Scientist: The target is a phosphopantetheine-binding protein from Actinomycetes, and the binder is an 87-residue minibinder.

Target sequence: MTATETAVAAMWAELLGVTPGSVDDDFFELGGQSLTMVRFLARVQETYGIELPVDLLFTGDFTVAEAARAIDRGRLEAAGDTEIAALLTELESLSDEDVLALLAEED

Starting binder sequence: GPSPAERELKRALIKVNIPPIVQYIDQVYREHRARGPADTRTDEEVEEEAIRHARRFLERLGEFTEEEIEEILAIALERIRELLAAQ

Co-folded model of the target and the binder:
Amino acid sequence: MTATETAVAAMWAELLGVTPGSVDDDFFELGGQSLTMVRFLARVQETYGIELPVDLLFTGDFTVAEAARAIDRGRLEAAGDTEIAALLTELESLSDEDVLALLAEED
Amino acid sequence: GPSPAERELKRALIKVNIPPIVQYIDQVYREHRARGPADTRTDEEVEEEAIRHARRFLERLGEFTEEEIEEILAIALERIRELLAAQ
């Protein structure tokens, strides 16, 4: 089990009262319902700062492995977005004078 | 019969399921449009597939009667049609 899979399994054990026997165990087959689902999504947001993609709920098995993979992907995307946001902030801080100065040097 | 609190809880549970279903159907439409001619399904076929997935999800929760499931799906579909009409 990866570190994220271990964390998901622990979250599900707390929320559902049953410890997943494998990473292939499905949230709803373990007794997950609307309230525990909302609590899981809130726990993921609190722990990792991400929102899980909604298709995880609807288009396949919602297993420990699939949830962990979605968390890892969301964390990687968030890190990339943060880097892009920092670059945009840097670019927006440039004045017209700064840009003109840079262009004059490039002659 | 169910208490006033139990009725209020059921309404809240119905409500919490509507936004993720709306978001899912919207995402499926967007992905369908993005594939363009490579995706030969009609808009209607794409919607029916998304509804089957949403219905299966609601059934697996085990919280709702068939009537409540159809209510959730009808509300979600109405919201999607409003969003599409606003384009």

How does it sit?

Colleague: All structures and outcomes here are computed predictions, with no assay behind them. The binder's first helix lays Pro20, Ile21, Gln23 and Tyr24 over the target's Val54, Asp55, Phe58 and Thr59. From its second helix, His53 meets target Phe58, Phe57 rests in a hydrophobic patch, Leu61 covers target Phe28 and Gln33, and Arg60 pairs with target Asp26. Binder Asn17 and Glu63 hydrogen-bond to target Ser34.

Scientist: This design is our template, the running best that each trial modifies and is compared with. Take F57I+R60N. Binder Phe57 touches target Phe28, Met37, Leu57 and Phe58, while Arg60 forms that salt bridge.

Colleague: The modelled interface deteriorates sharply, leaving no reliable pose. Isoleucine probably cannot fill the ring's space, and asparagine is short and uncharged, but their effects cannot be separated.

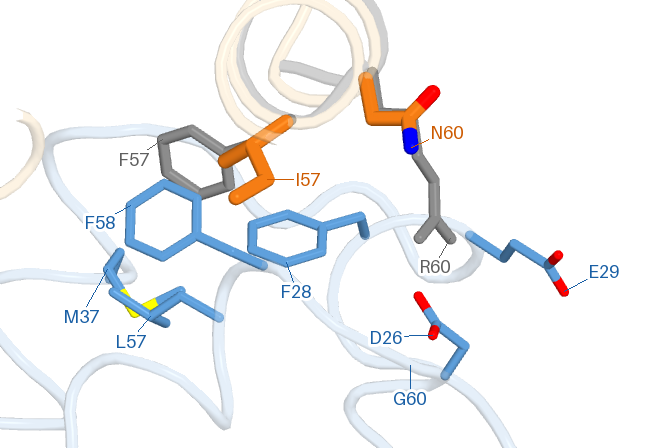
F57I+R60N laid onto the template's pose near target Asp26, Phe28 and Phe58, with old side chains gray, new ones orange and target residues blue. Each close-up shows one of several predicted models, with close polar atoms joined by dashes; the description keeps to bonds found in a majority of the models.

Scientist: What about I21F+H53K+L61M+E63D? Binder Ile21 and His53 touch target Phe58, with His53 bonding to its backbone and also meeting Thr59. Binder Leu61 covers target Phe28 and Gln33, and Glu63 bonds to target Ser34.

Colleague: This is predicted to bind far worse, and its placement is uncertain. Both ends of the interface change together, so no single replacement can be blamed.

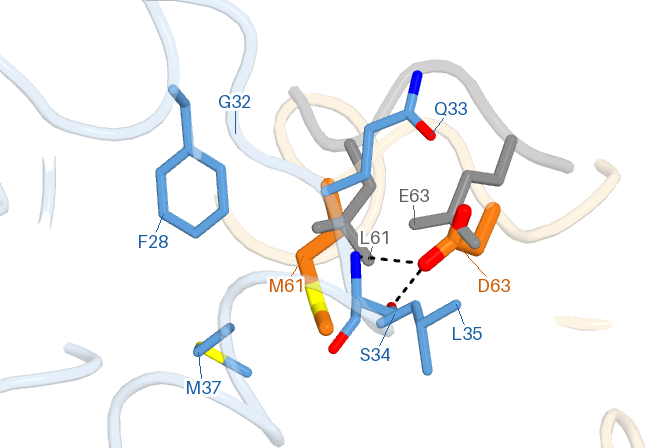
L61M and E63D near target Phe28, Gln33 and Ser34.

Scientist: And Y24F+G62R? Binder Tyr24 lies against target Asp55, Phe58 and Thr59, while Gly62 grazes target Gln33.

Colleague: The modelled interface improves, and this becomes the template. Phe24 keeps the same neighbours without the hydroxyl, and Arg62 brushes target Phe28 as well as Gln33. Such small contact changes do not say which replacement helps.

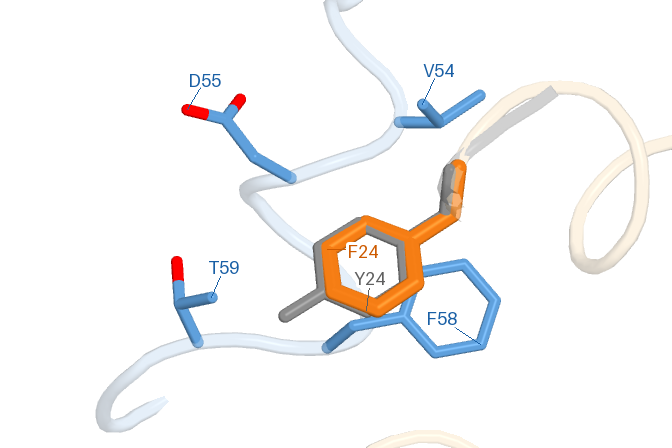
Y24F beside target Val54, Asp55, Phe58 and Thr59.

Scientist: Next is F57M+R60M. Binder Phe57 occupies the hydrophobic patch, and Arg60 pairs with target Asp26 while leaning on Phe28.

Colleague: The pair is predicted to impair binding severely, with no dependable pose. Methionine is hydrophobic, but it offers neither a rigid aromatic face nor a positive charge, and either loss could matter.

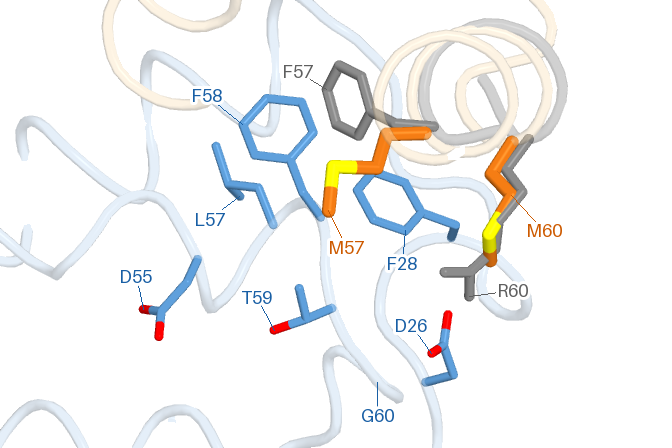
F57M+R60M laid onto the template's pose near target Asp26, Phe28 and Phe58.

Scientist: How does I21V+H53Y+F57V+E63L fare? Binder Ile21, His53 and Phe57 all contact target Phe58, and Glu63 bonds to target Ser34.

Colleague: Far worse in predicted binding, and it finds no convincing position. The valines probably leave hydrophobic space unfilled, and a leucine side chain cannot accept hydrogen bonds from the serine.

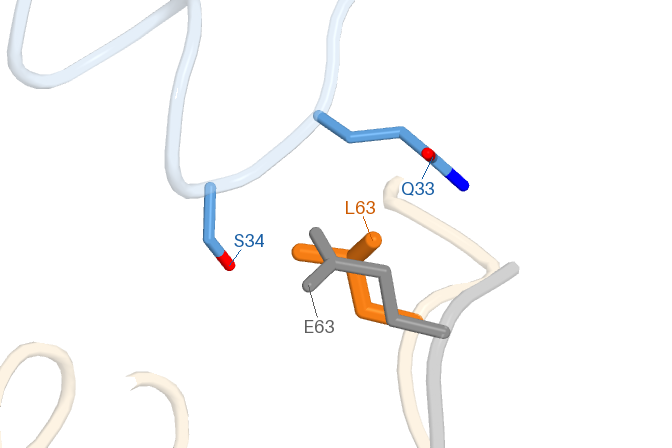
E63L laid onto the template's pose beside target Gln33 and Ser34.

Scientist: Consider I14R+V16I. Binder Ile14 has no lasting target contact, and Val16 just reaches target Ser34 and Val38.

Colleague: Predicted binding is essentially unchanged, so the template stays. Arg14 remains clear of the target. Ile16 additionally skims target Leu35 and Met37, perhaps too lightly to matter.

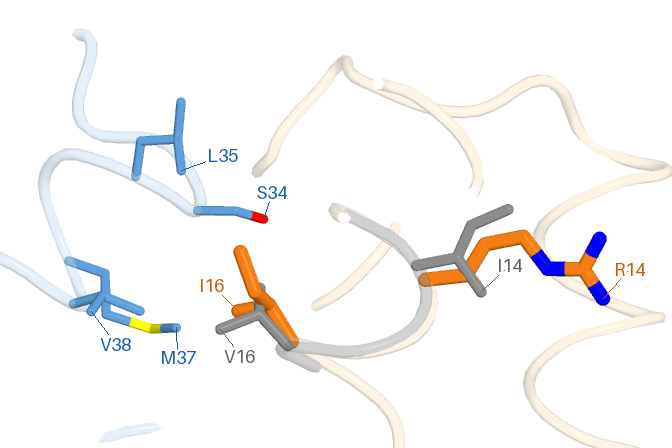
I14R+V16I, with target Ser34, Leu35, Met37 and Val38.

Scientist: Now F57M+E63Y. Binder Phe57 sits between target Phe28 and Phe58, and Glu63 bonds to both the side chain and backbone of target Ser34.

Colleague: The modelled interface deteriorates greatly, and no trustworthy pose emerges. Restoring Arg60 is therefore not enough to rescue a Met57 design that also carries Tyr63. Losing the ring and losing the carboxylate are both plausible causes.

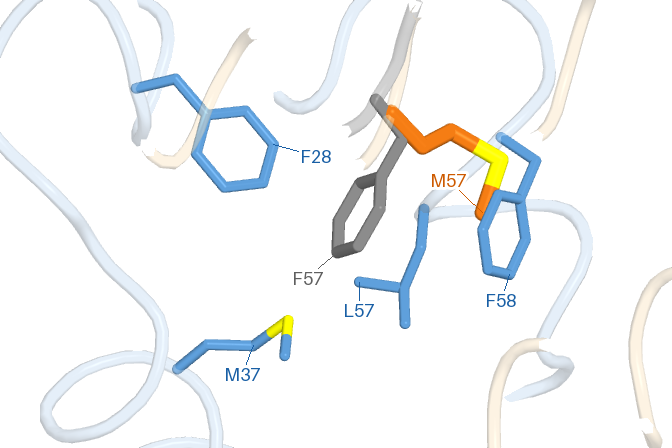
F57M laid onto the template's pose among target Phe28, Met37, Leu57 and Phe58.

Scientist: What happens with L13F+N17S? Binder Leu13 scarcely meets target Ser34, while Asn17 hydrogen-bonds to it.

Colleague: It is predicted to bind much worse. Phe13 gains packing against target Leu35, but Ser17 only grazes target Ser34. Binder Leu61 now touches that serine and loses its backbone bond to target Gln33. The added hydrophobic contact apparently cannot pay for the lost hydrogen bonds.

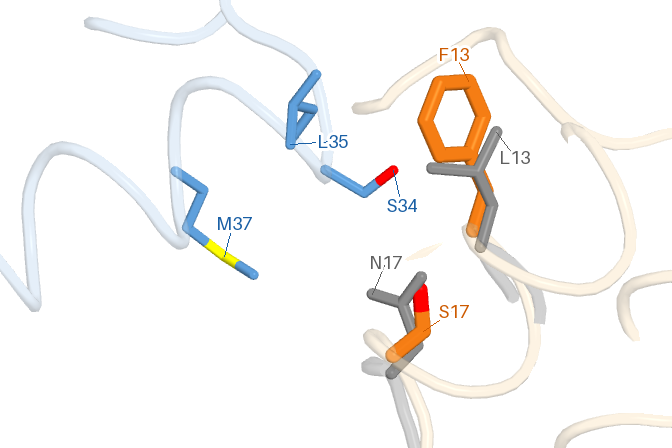
L13F+N17S near target Ser34, Leu35 and Met37.

Scientist: Then V16I+P20L+Q23E+H53N. Binder Val16 skims target Ser34 and Val38, Pro20 rests on target Phe58, Gln23 touches target Val54, and His53 bonds to the backbone of target Phe58.

Colleague: Together they are predicted to improve binding, and all carry forward. Leu20 spans target Met37 and Phe58, Glu23 stays on target Val54, and Asn53 packs against target Phe58 without the hydrogen bond. Ile16 makes the same light contacts as in its earlier trial. Leucine's wider hydrophobic coverage is a plausible explanation, though it is not isolated.

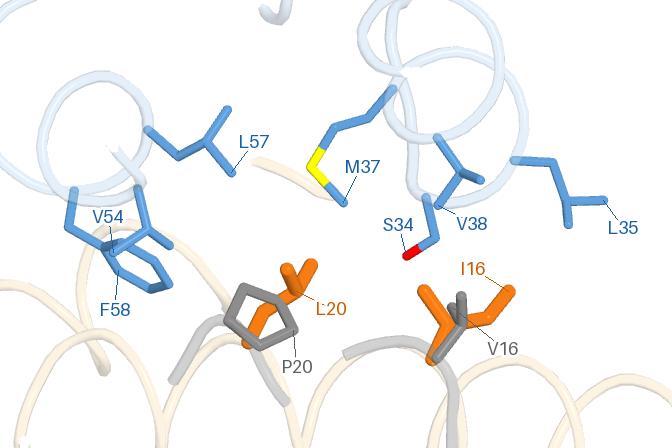
P20L and V16I near target Met37, Val38 and Phe58.

Scientist: What of A54M+R60P+L61Y+E63D? Binder Ala54 touches target Phe58, Arg60 now pairs with target Asp26 and Glu29, Leu61 covers target Phe28 and Gln33, and Glu63 holds target Ser34.

Colleague: Predicted binding falls steeply, with no settled pose. Proline removes the charge and may distort the helix, while methionine and tyrosine could crowd their sites.

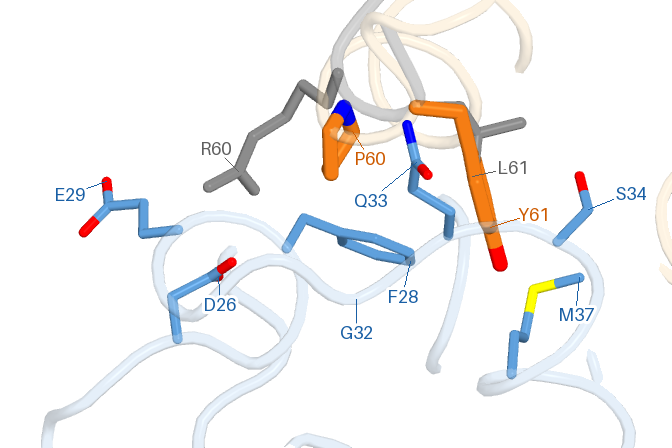
L61Y and R60P laid onto the template's pose near target Asp26, Phe28, Glu29 and Gln33.

Scientist: And L13R+E63D? Binder Leu13 brushes target Ser34 and Leu35. Glu63 bonds to target Ser34 and packs against it and Gln33.

Colleague: The modelled interface deteriorates markedly. Arg13 leans on target Ser34, and Asp63 keeps the hydrogen bonds but loses the packing. Binder Arg60 also loses target Glu29, and Leu61 its backbone bond to target Gln33. The shorter acid may pull the loop out of position, or the arginine may intrude.

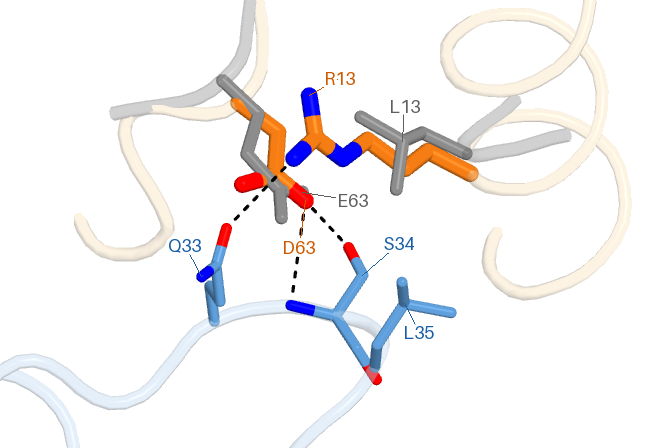
L13R+E63D beside target Gln33, Ser34 and Leu35.

Scientist: Take R56E+R62A. In this template, binder Arg56 bonds to the backbone of target Gly60 and pairs with target Asp61, while Arg62 bonds to the backbone of target Phe28.

Colleague: These are predicted to impair binding heavily. Glu56 has no stable target contact, Ala62 merely grazes target Gln33, and binder Arg60 loses its bridge to target Glu29. Swapping positive charges for a negative and a neutral one probably suits this acidic surface poorly.

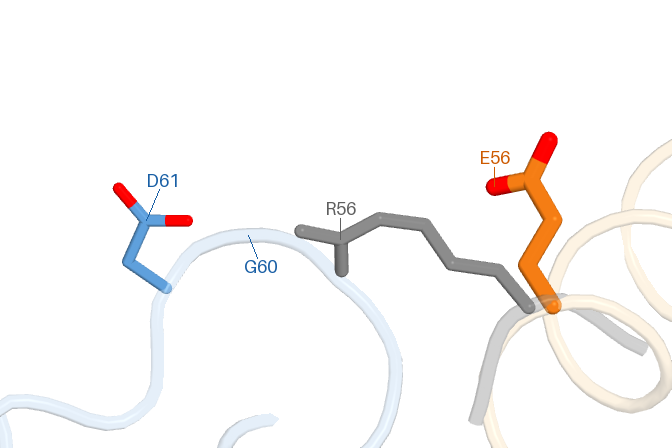
R56E near target Gly60 and Asp61.

Scientist: How about F24Y+L61G? Binder Phe24 covers target Asp55, Phe58 and Thr59. Leu61 packs against target Phe28 and Gln33, with a backbone bond to the latter.

Colleague: This variant is predicted to bind far worse. Tyr24 shifts from target Thr59 toward Val54. Gly61 keeps the backbone bond but none of the packing, and binder Leu20 loses target Met37. Glycine likely leaves a gap and loosens the helix end.

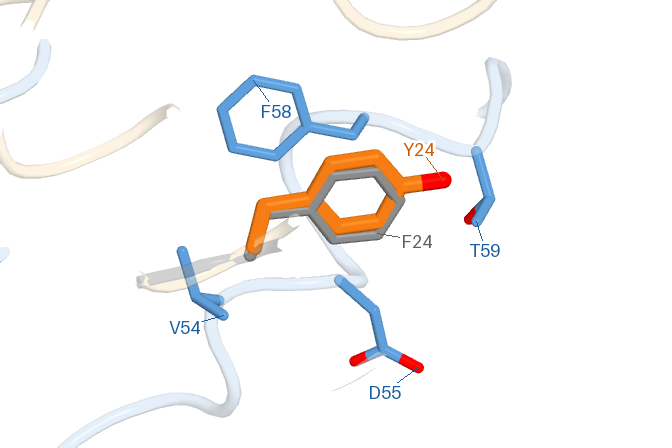
F24Y beside target Val54, Asp55, Phe58 and Thr59.

Scientist: Next, F24L+R56T. Binder Phe24 spans target Asp55, Phe58 and Thr59, and Arg56 engages target Gly60 and Asp61.

Colleague: The modelled interface deteriorates substantially. Leu24 reaches only target Phe58, and Thr56 makes no lasting contact. Binder Ile21 also loses target Phe58, and Arg60 loses target Glu29. Both new side chains seem too small to cover the same ground.

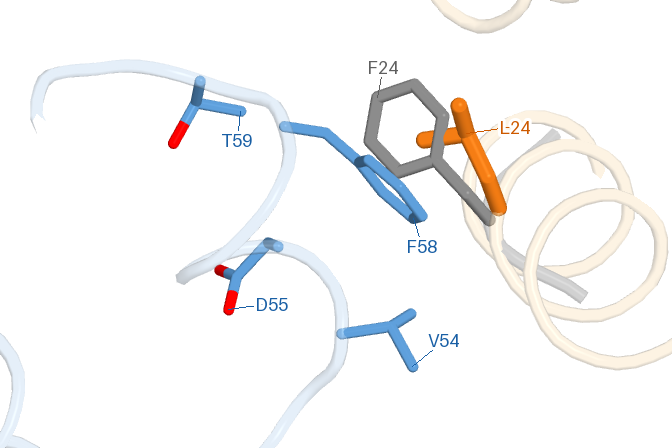
F24L near target Val54, Asp55, Phe58 and Thr59.

Scientist: What about N53G+E63Y? Binder Asn53 rests on target Phe58, and Glu63 bonds to target Ser34.

Colleague: Binding is predicted to be much worse, and the pose is unresolved. Glycine removes packing and tends to weaken a helix, while tyrosine probably cannot reproduce the carboxylate's hold on the serine.

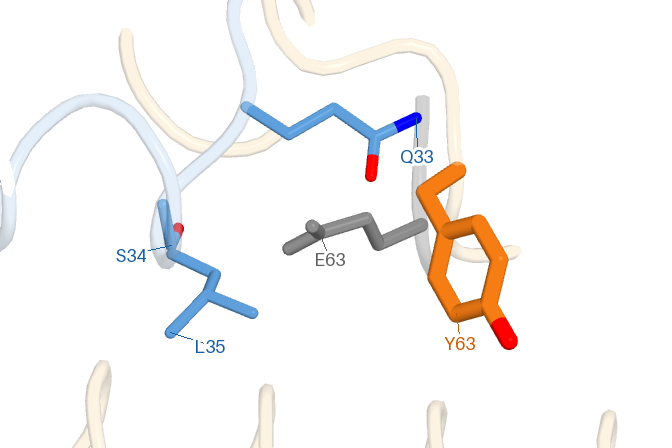
E63Y beside target Gln33, Ser34 and Leu35.

Scientist: And F24Y+L61M? Again, binder Phe24 lies over target Asp55, Phe58 and Thr59, and Leu61 over target Phe28 and Gln33.

Colleague: The modelled interface holds about level, and the template is retained. Tyr24 keeps those neighbours and adds target Val54. Met61 preserves the packing and backbone bond, and also reaches target Ser34. Since Tyr24 is tolerated here, the large drop with F24Y+L61G points to the glycine.

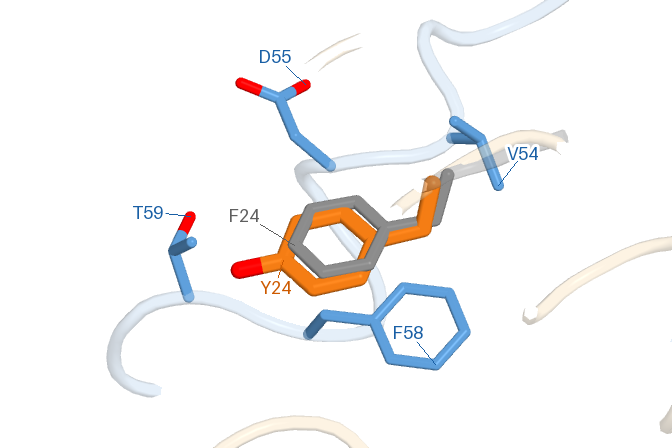
F24Y with target Val54, Asp55, Phe58 and Thr59.

Scientist: Consider I14R+I80A. Neither binder Ile14, in the first helix, nor Ile80, in the third, steadily touches the target.

Colleague: The pair is predicted to improve binding and enters the template. Neither new residue contacts the target steadily, though binder Ile16 now packs against target Ser34. A subtle adjustment of the helices is possible, but the contacts do not really explain the gain.

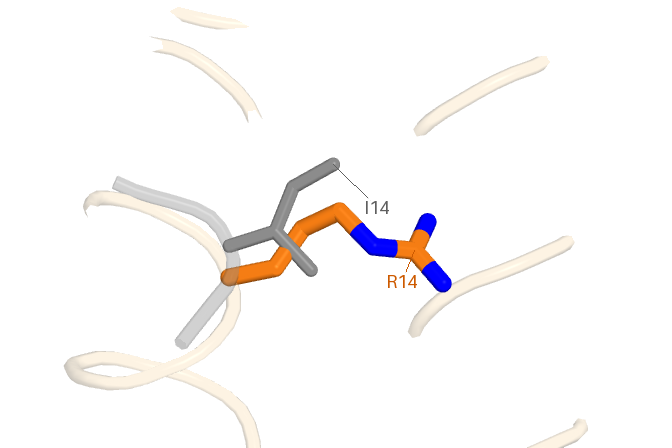
I14R, with no target residue close enough to be drawn.

Scientist: Now I16Y+E23N. Binder Ile16 sits against target Ser34 and Val38, and Glu23 against target Val54.

Colleague: Predicted binding is considerably worse. Tyr16 keeps target Val38 but loses Ser34, while Asn23 still meets target Val54. The ring may be too bulky for that site, although shortening and neutralizing binder residue 23 could contribute.

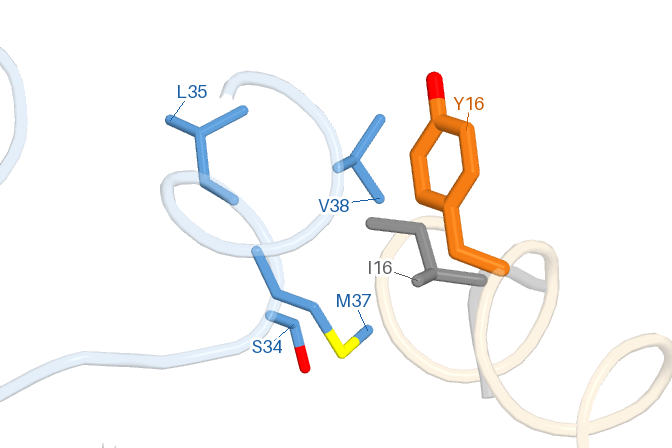
I16Y near target Ser34, Leu35, Met37 and Val38.

Scientist: What does R56I+E63K do? Binder Arg56 engages target Gly60 and Asp61, and Glu63 bonds to target Ser34.

Colleague: The modelled interface deteriorates drastically, leaving no credible pose. Isoleucine cannot form the salt bridge, and lysine's side chain donates hydrogen bonds where glutamate accepted them, so both polar anchors are probably lost.

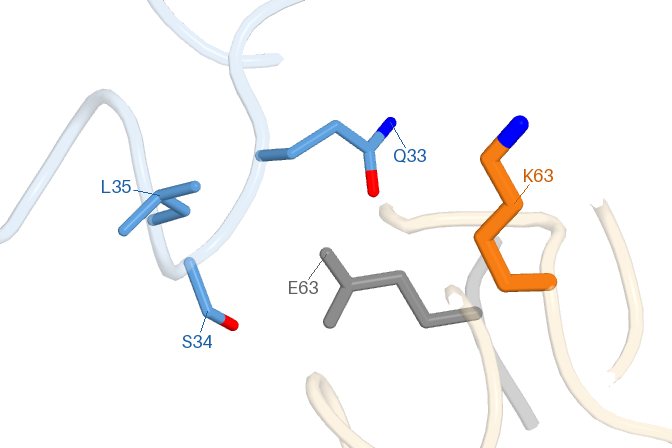
E63K beside target Gln33, Ser34 and Leu35.

Scientist: Which design is best overall?

Colleague: The one carrying I14R+V16I+P20L+Q23E+Y24F+H53N+G62R+I80A. It is predicted to bind far better than the start, and its interface is modelled with confidence.

Final binder sequence: GPSPAERELKRALRKINIPLIVEFIDQVYREHRARGPADTRTDEEVEEEAIRNARRFLERLREFTEEEIEEILAIALERARELLAAQ

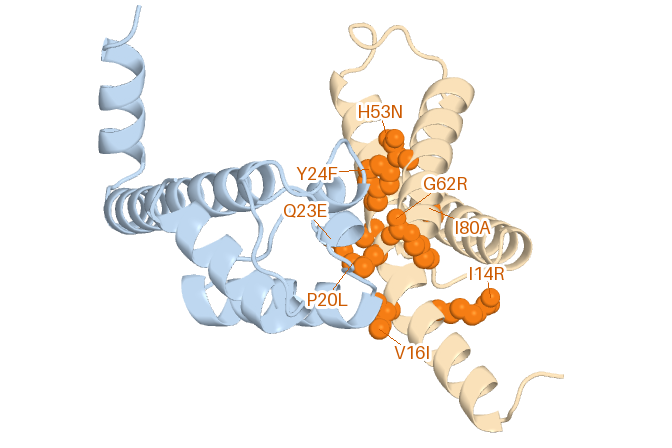
The final complex, with the target pale blue, the binder pale orange and side chains that differ from the start as orange spheres.

Scientist: So what does this target want from a binder?

Colleague: The predictions favor a hydrophobic centre with polar anchors around it, though replacements always came in groups, so individual roles are inferred. Binder Phe57 fills the patch formed by target Phe28, Met37, Leu57 and Phe58. Leu20, Ile21, Asn53, Ala54 and an aromatic ring at binder position 24 surround target Phe58. Binder position 61 suits leucine or methionine against target Phe28, and position 16 suits a modest branched side chain by target Val38.

At the edges, they favor binder Arg56 and Arg60 facing target Asp26, Glu29 and Asp61, with Arg62 reaching the backbone of target Phe28. Binder Asn17 and Glu63 supply hydrogen bonds to target Ser34. They argue against giving up the binder's ring at 57, putting glycine or proline in its second helix, removing those arginines, adding bulk at 13 or an aromatic at 16, and replacing Glu63, even with aspartate.